A valine sits on a helix of the staphylococcal signal transduction protein TRAP, flanked by a proline, two histidines and charged side chains. This patch and a neighbouring strand are the target for a nanobody. Nothing here was measured in a binding experiment: structures and outcomes alike are computed predictions.

The target sequence: MFITEVAFSTNKENEDRLYNKAKKNLAELNDNVKGLIDAEVWTKSKADEVEYVIVSKWQEKKDFQTWVARPEHVEEHKEMNKKIKSGESEPSPFKKVLKQYSVVEF

The starting nanobody: QVQLVESGGGLVRPGGSLRLSCAASGSDLLLLLMGWYRQAPGKQRELVARIFLPGTTDYADSVKGRFTISRDNAKNAVYLQMNSLKPEDTAVYYCNAFFFFNEDTDYWGQGTQVTVSS

A model of the two together, with the target as the first chain:
């Protein structure tokens, strides 16, 4: 089994945007995703900062890799980056950290 | 910062072979798409081949059956095996990589020259 944590953090002024992003990302992790076992969102608040962590559990690492790197998803992100570079869209206000784990069996 | 370093270019006779290599330096990289582009003098840069993280590939029609792209995910590396080389394959070849969740733009290597000549 394989676990991913995608942590997004931002200032408190952007919390509503981050909440909506986490909600949308969780909705994409649904029953039709091959090899997905479970998904949930964790949150943590500090004085000046809020963090949302999208956690997903997979049967195998390759199931996550297939999902995240699907061609239509990659093309969508490349198009968004073009809009940011051209000034049509604002850059994301979120800092992102990815962590990946294998499940240990004792 | 991510850096891409290409190698393996050179001079080769028609019908010959070359293997291009590109490695990404950095920690905790998840490269969703890696590929090779080429630019001949006076021409626009064009896609040669690309490979997605799960291994799905896409090739320009002009290189299908002659070129093979592969990747080593543990090394964050991509390779282009170029067989049956023709004079029209002469170009600067650029490595390209697309990073997880697109917080950054595409990354490009400095280019490596491939010359196919008698």
């Amino acid at each position: 089994m394989f676990i991913t944590e995608v942590a997004f953090s931002t200032n408190k002024e952007n919390e509503d945007r981050l909440y909506n992003k986490a909600k949308k990302n969780l909705a994409e992790l649904n029953d039709n995703v091959k090899g997905l076992i479970d998904a949930e969102v964790w949150t943590k608040s500090k004085a000046d900062e809020v963090e949302y962590v999208i956690v997903s559990k997979w049967q195998e690492k390759k199931d996550f890799q297939t999902w995240v790197a699907r061609p239509e998803h990659v093309e969508e992100h490349k198009e968004m980056n073009k809009k940011i570079k051209s000034g049509e869209s604002e850059p994301s206000p979120f800092k992102k950290v990815l962590k990946q784990y294998s499940v240990v069996e004792f | 910062q991510v850096q891409l370093v290409e190698s393996g270019g050179g001079l080769v006779r028609p019908g010959g072979s070359l293997r291009l290599s590109c490695a990404a330096s950095g920690s905790d990289l998840l490269l969703l798409l890696m590929g090779w582009y080429r630019q001949a003098p006076g021409k626009q840069r064009e896609l040669v081949a690309r490979i997605f993280l799960p291994g799905t590939t896409d090739y320009a029609d002009s290189v299908k059956g002659r070129f093979t792209i592969s990747r080593d995910n543990a090394k964050n590396a991509v390779y282009l095996q170029m067989n049956s080389l023709k004079p029209e394959d002469t170009a600067v070849y650029y490595c390209n990589a697309f990073f997880f969740f697109n917080e950054d733009t595409d990354y490009w290597g400095q280019g490596t020259q491939v010359t196919v000549s008698s």

Numbering runs sequentially along each chain, not by an antibody scheme. Replacements are always in the nanobody, and each mutant is built on and compared with the baseline, the best design so far.

Leu32 in CDR1 touches the target's Val68, Ala69 and Val74. With valine in place of Leu32, is the predicted binder stronger, weaker or unchanged?

Result: stronger, and this becomes the baseline. Valine keeps Ala69 and Val74, while the nanobody's Asp104 gains bonds to the target's His77 and Lys96. A smaller side chain may let the loops settle closer.

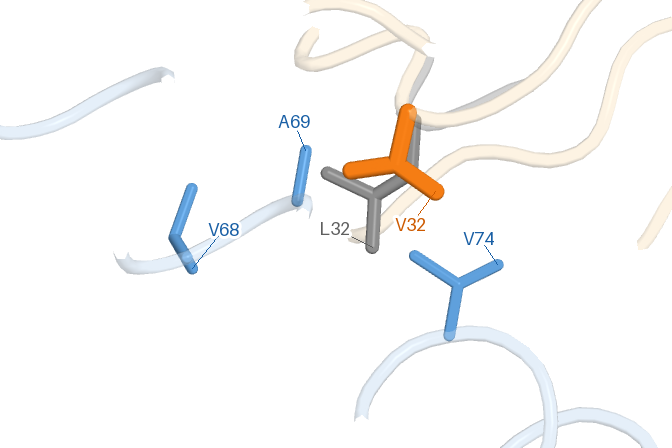
Valine in place of Leu32 beside Val68, Ala69 and Val74, with the old side chain gray, the new one orange and target residues blue. These views use one predicted model apiece and draw its polar contacts as dashes; the discussion ignores those that don't recur across predictions.

Val32 meets the target's Ala69 and Val74, Arg50 forms a salt bridge with its Glu75, and Phe52 covers its Pro71 and Val74. Is predicted binding up, down or flat with isoleucine in place of Val32, serine in place of Arg50 and glutamine in place of Phe52?

Result: far down. The model cannot place the nanobody reliably, and no single replacement can be blamed.

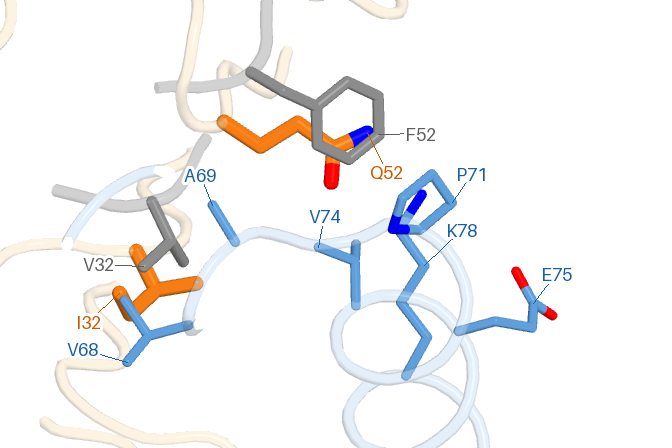
Glutamine in place of Phe52 and isoleucine in place of Val32, near the target's Ala69, Pro71, Val74 and Glu75.

Would leucine in place of Phe52 alone, against the target's Pro71 and Val74, strengthen the modelled grip?

Result: no, it weakens it greatly, leaving no trustworthy binding arrangement. Leucine is also hydrophobic, so the broad, flat ring probably matters.

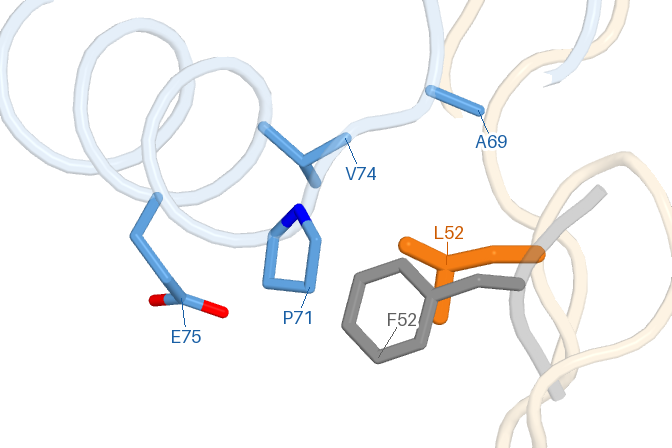
Leucine in place of Phe52, near the target's Pro71 and Val74.

Phe101 in CDR3 initially touched the target's Val6 and Lys96 but has no steady contact in the baseline. Would glycine in place of Phe101 be expected to raise or lower binding?

Result: raise it greatly, and the baseline takes this replacement. The glycine backbone hydrogen-bonds to the target's Lys96, and the nanobody's Asn96 gains a bond to Lys78. Shedding an idle ring may free the loop to approach the strand.

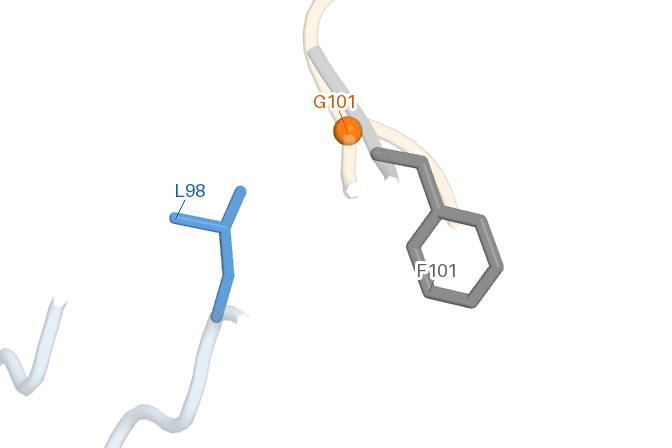
Glycine in place of Phe101, near the target's Leu98.

Asn102 hydrogen-bonds to the backbone of the target's Leu98. Does aspartate in place of Asn102 give a stronger, weaker or unchanged binder in the model?

Result: about unchanged, so the baseline stays. The similarly shaped aspartate keeps that bond, and its charge apparently adds little.

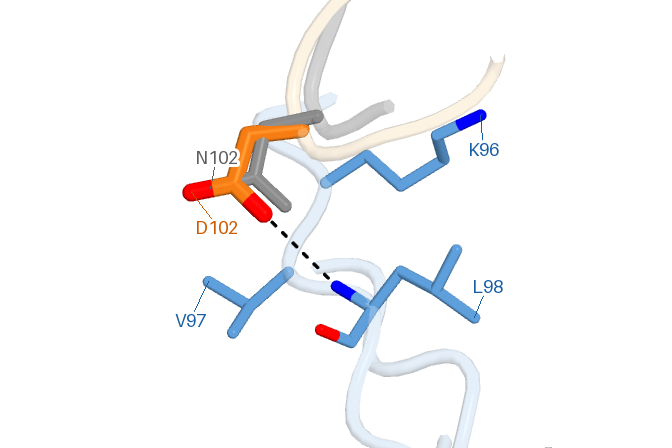
Aspartate in place of Asn102, beside the target's Lys96, Val97 and Leu98.

Val32 still rests against the target's Ala69 and Val74. Up, down or flat: predicted binding with only isoleucine in place of Val32?

Result: far down. Isoleucine touches the same residues, but the nanobody's Thr56 loses the target's Pro71 and its Phe100 loses Val74. Since leucine also trails valine, space here seems tight.

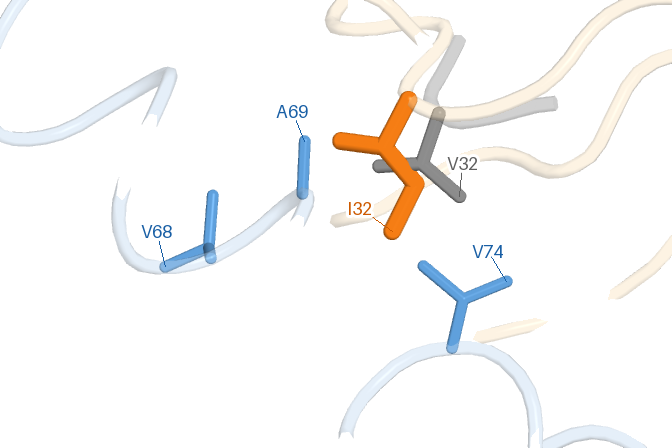
Isoleucine in place of Val32, beside the target's Val68, Ala69 and Val74.

Arg50 pairs with the target's Glu75, Phe52 lies over Pro71 and Val74, and Asn96 bonds to Lys78. Would isoleucine in place of Arg50, tyrosine in place of Phe52 and isoleucine in place of Asn96 tighten the predicted grip?

Result: no, it is far weaker, with no dependable complex. Losing two polar partners could be responsible, but so could tyrosine's hydroxyl.

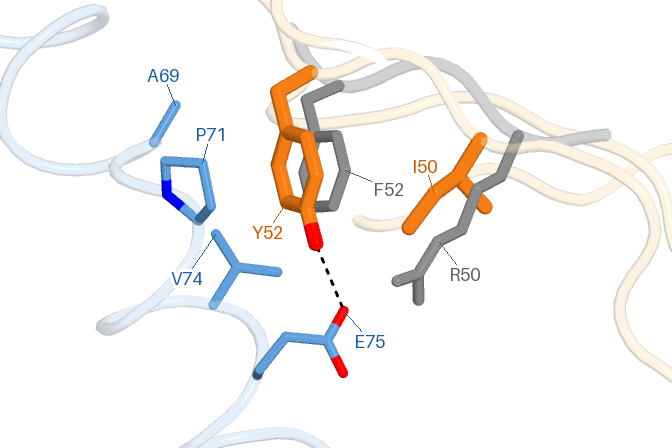
Tyrosine in place of Phe52 and isoleucine in place of Arg50, near the target's Pro71, Val74 and Glu75.

Leu53 in CDR2 lies along the target's Gln65 and Ala69. Should histidine in place of Leu53 raise or lower computed binding?

Result: lower it sharply. Histidine keeps Gln65 but loses Ala69, whose methyl group probably suits leucine better than a polar ring.

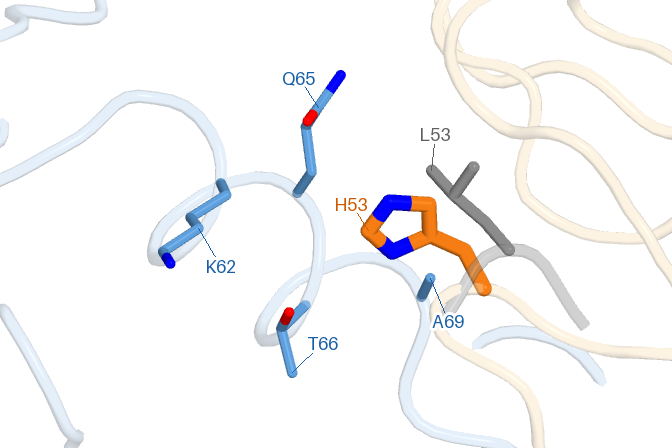
Histidine in place of Leu53, near the target's Gln65, Thr66 and Ala69.

Phe98 spans the target's Val74, His77 and Lys78. Which prediction fits tyrosine in place of Phe98: stronger, weaker or no change?

Result: no real change, and phenylalanine stays. Tyrosine keeps Lys78 and hydrogen-bonds to Asn81 but leaves Val74 and His77, while the nanobody's Asp106 loses its salt bridge. Gains and losses seem to cancel.

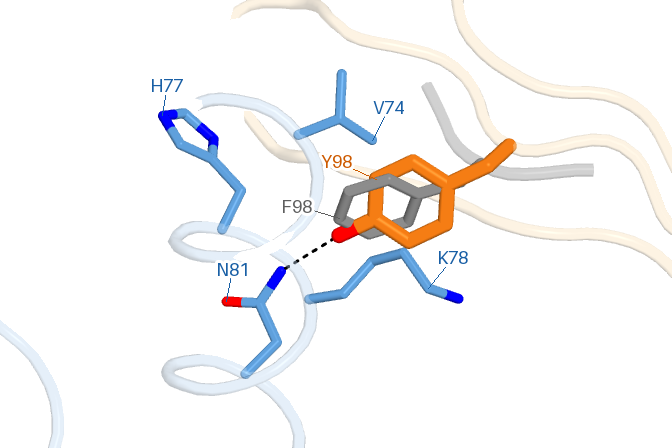
Tyrosine in place of Phe98, among the target's Val74, His77, Lys78 and Asn81.

Asn96 hydrogen-bonds to the target's Lys78. With glutamine in place of Asn96, does modelled binding go up, go down or stay flat?

Result: roughly flat, so asparagine remains. Glutamine only grazes Lys78, suggesting that this bond contributes little.

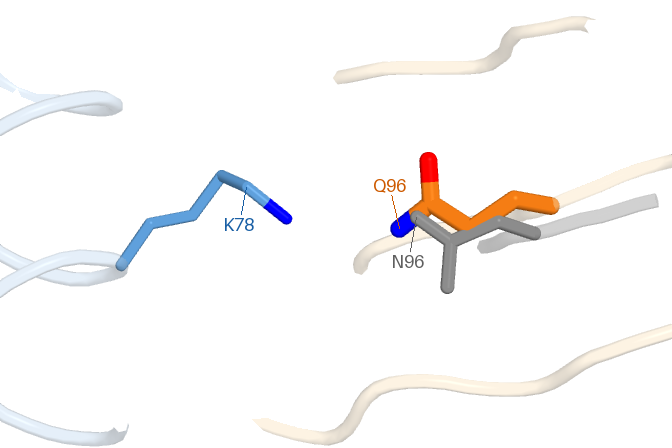
Glutamine in place of Asn96, near the target's Lys78.

Phe52 contacts the target's Pro71 and Val74, Asn96 its Lys78, and Asn102 its Leu98 backbone. Would glycine in place of Phe52, with aspartate in place of both Asn96 and Asn102, strengthen the computed hold?

Result: no, it weakens it drastically, and the nanobody's placement becomes uncertain. Aspartate at 102 was tolerated alone and leucine at 52 was not, so the missing ring is the likeliest cause, though aspartate at 96 is untested alone.

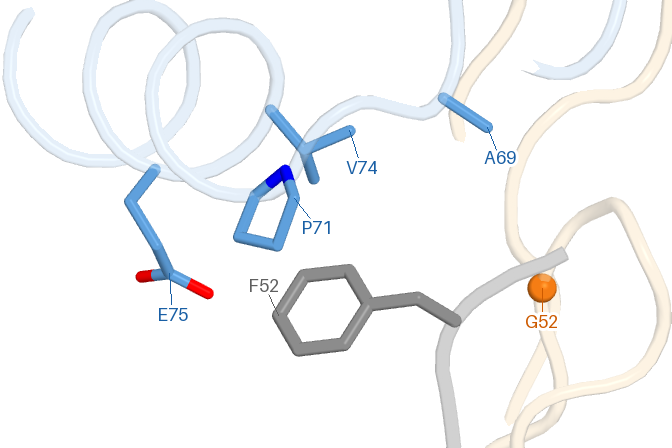
Glycine in place of Phe52, near the target's Pro71 and Val74.

Leu30 touches the target's Gln65, Thr105 has no steady contact, and Asp106 pairs with the target's Lys78. Would isoleucine in place of Leu30, lysine in place of Thr105 and glutamate in place of Asp106 be expected to raise or lower binding?

Result: raise it, and all three enter the baseline. Ile30 reaches the target's Phe64, Val68, Leu98 and Gln100, Glu106 keeps the salt bridge, and Lys105 makes no lasting contact. Asp104 now bonds to the target's Asn81 rather than Lys96, and Asn96 loses Lys78. Fuller hydrophobic packing is a plausible reason, but the credit cannot be divided.

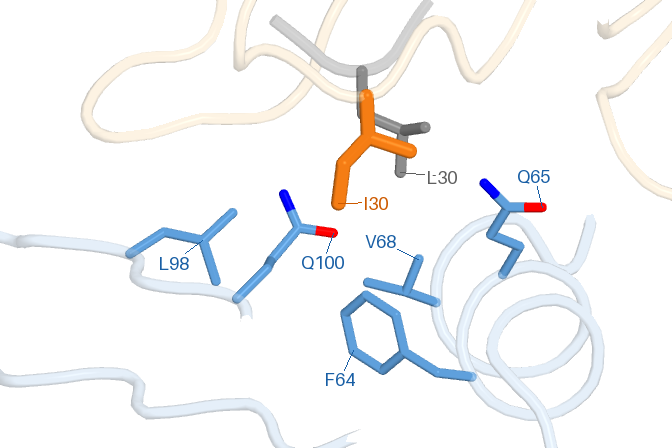
Isoleucine in place of Leu30, among the target's Phe64, Val68, Leu98 and Gln100.

Pro54 sits against the target's Thr66 and Ala69. Is the binder predicted to be stronger, weaker or unchanged with arginine in place of Pro54?

Result: much weaker. Arginine keeps both contacts and adds the target's Arg70, but the nanobody's Thr56 leaves Pro71. Like charges may repel, or the loop may need proline's rigidity.

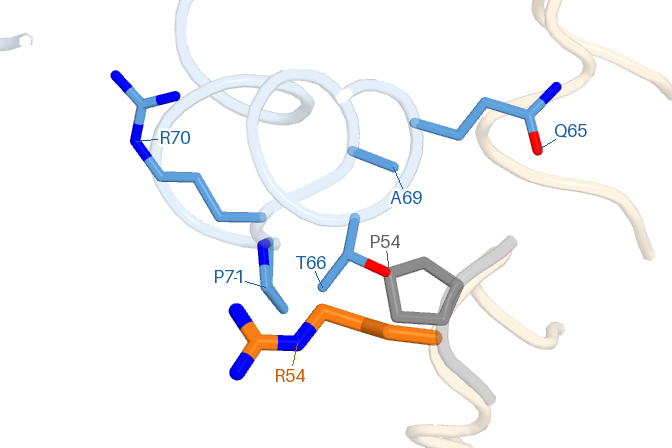
Arginine in place of Pro54, near the target's Thr66, Ala69 and Arg70.

Arg50 pairs with the target's Glu75, Thr56 touches Pro71, and Asn102 lies along Lys96 and Val97 while bonding to the Leu98 backbone. Is modelled binding up, down or flat with histidine in place of Arg50, phenylalanine in place of Thr56 and tryptophan in place of Asn102?

Result: far down, without a credible docked structure. Added bulk or the loss of arginine's charge could each explain it.

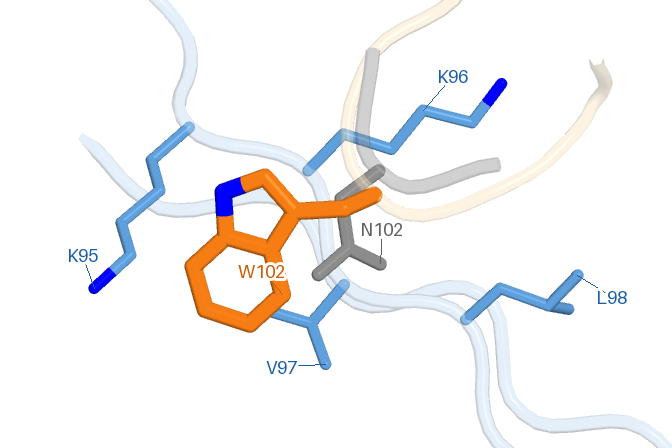
Tryptophan in place of Asn102, near the target's Lys96, Val97 and Leu98.

Asp104 rests on the target's His77 and hydrogen-bonds to it and to Asn81. Would serine in place of Asp104 strengthen the predicted grip?

Result: no, it weakens it. Serine still bonds to His77 and, through a backbone contact, to Asn81, but no longer packs against the histidine, and several hydrophobic contacts elsewhere lapse. The larger, charged aspartate may steady the loop.

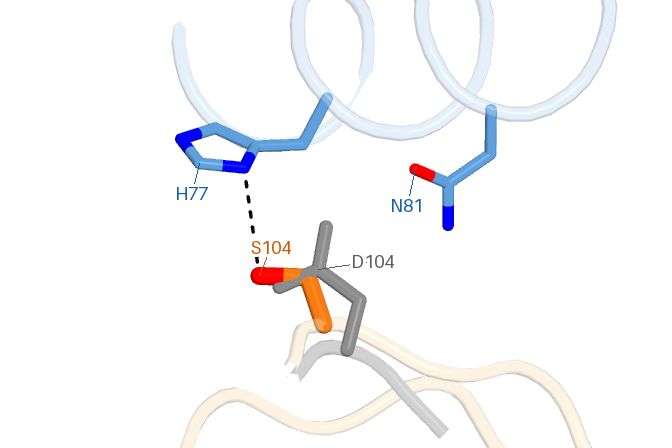
Serine in place of Asp104, beside the target's His77 and Asn81.

Asn102 holds the target's strand at Lys96, Val97 and Leu98. Would tryptophan in place of Asn102, by itself, raise or lower expected binding?

Result: lower it greatly. Tryptophan merely brushes Lys96, and the backbone bond disappears. Together with the aspartate mutant, this suggests a need for a small hydrogen-bonding side chain.

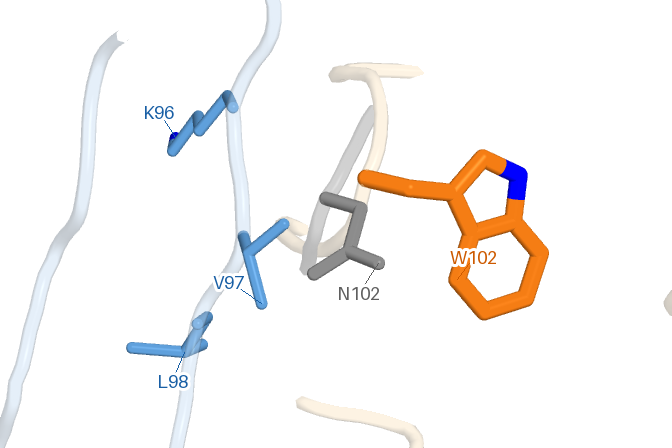
Tryptophan in place of Asn102, beside the target's Lys96, Val97 and Leu98.

The best design carries Ile30, Val32, Gly101, Lys105 and Glu106. It is predicted to bind far better than the starting nanobody, with a confidently modelled interface.

Its sequence: QVQLVESGGGLVRPGGSLRLSCAASGSDLILVLMGWYRQAPGKQRELVARIFLPGTTDYADSVKGRFTISRDNAKNAVYLQMNSLKPEDTAVYYCNAFFFGNEDKEYWGQGTQVTVSS

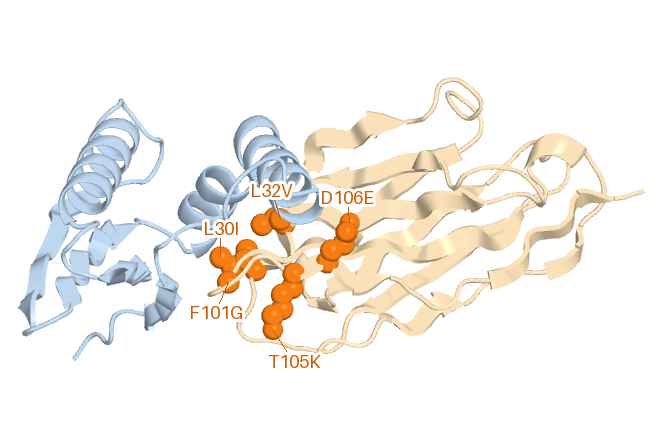
The final complex, with the target pale blue, the nanobody pale orange and side chains that differ from the start as orange spheres.

The predictions favor a closely fitted hydrophobic cover for the target's helical patch around Val74: small valine at nanobody position 32, phenylalanine at 52, leucine at 53 and proline at 54. Leu33, Phe98 and Phe100 complete that cover, and Ile30 extends it toward the target's Phe64 and Leu98.

Around the edge, they favor glycine at 101, asparagine or aspartate at 102 for the target's backbone, and aspartate at 104 for its His77 and Asn81. The best design also pairs Arg50 with the target's Glu75 and Glu106 with its Lys78, though neither position was tested alone. Modest replacements at 96 and 98 are tolerated.

The predictions argue against extra bulk at 32, 101 or 102, histidine at 53, arginine at 54 and giving up phenylalanine at 52.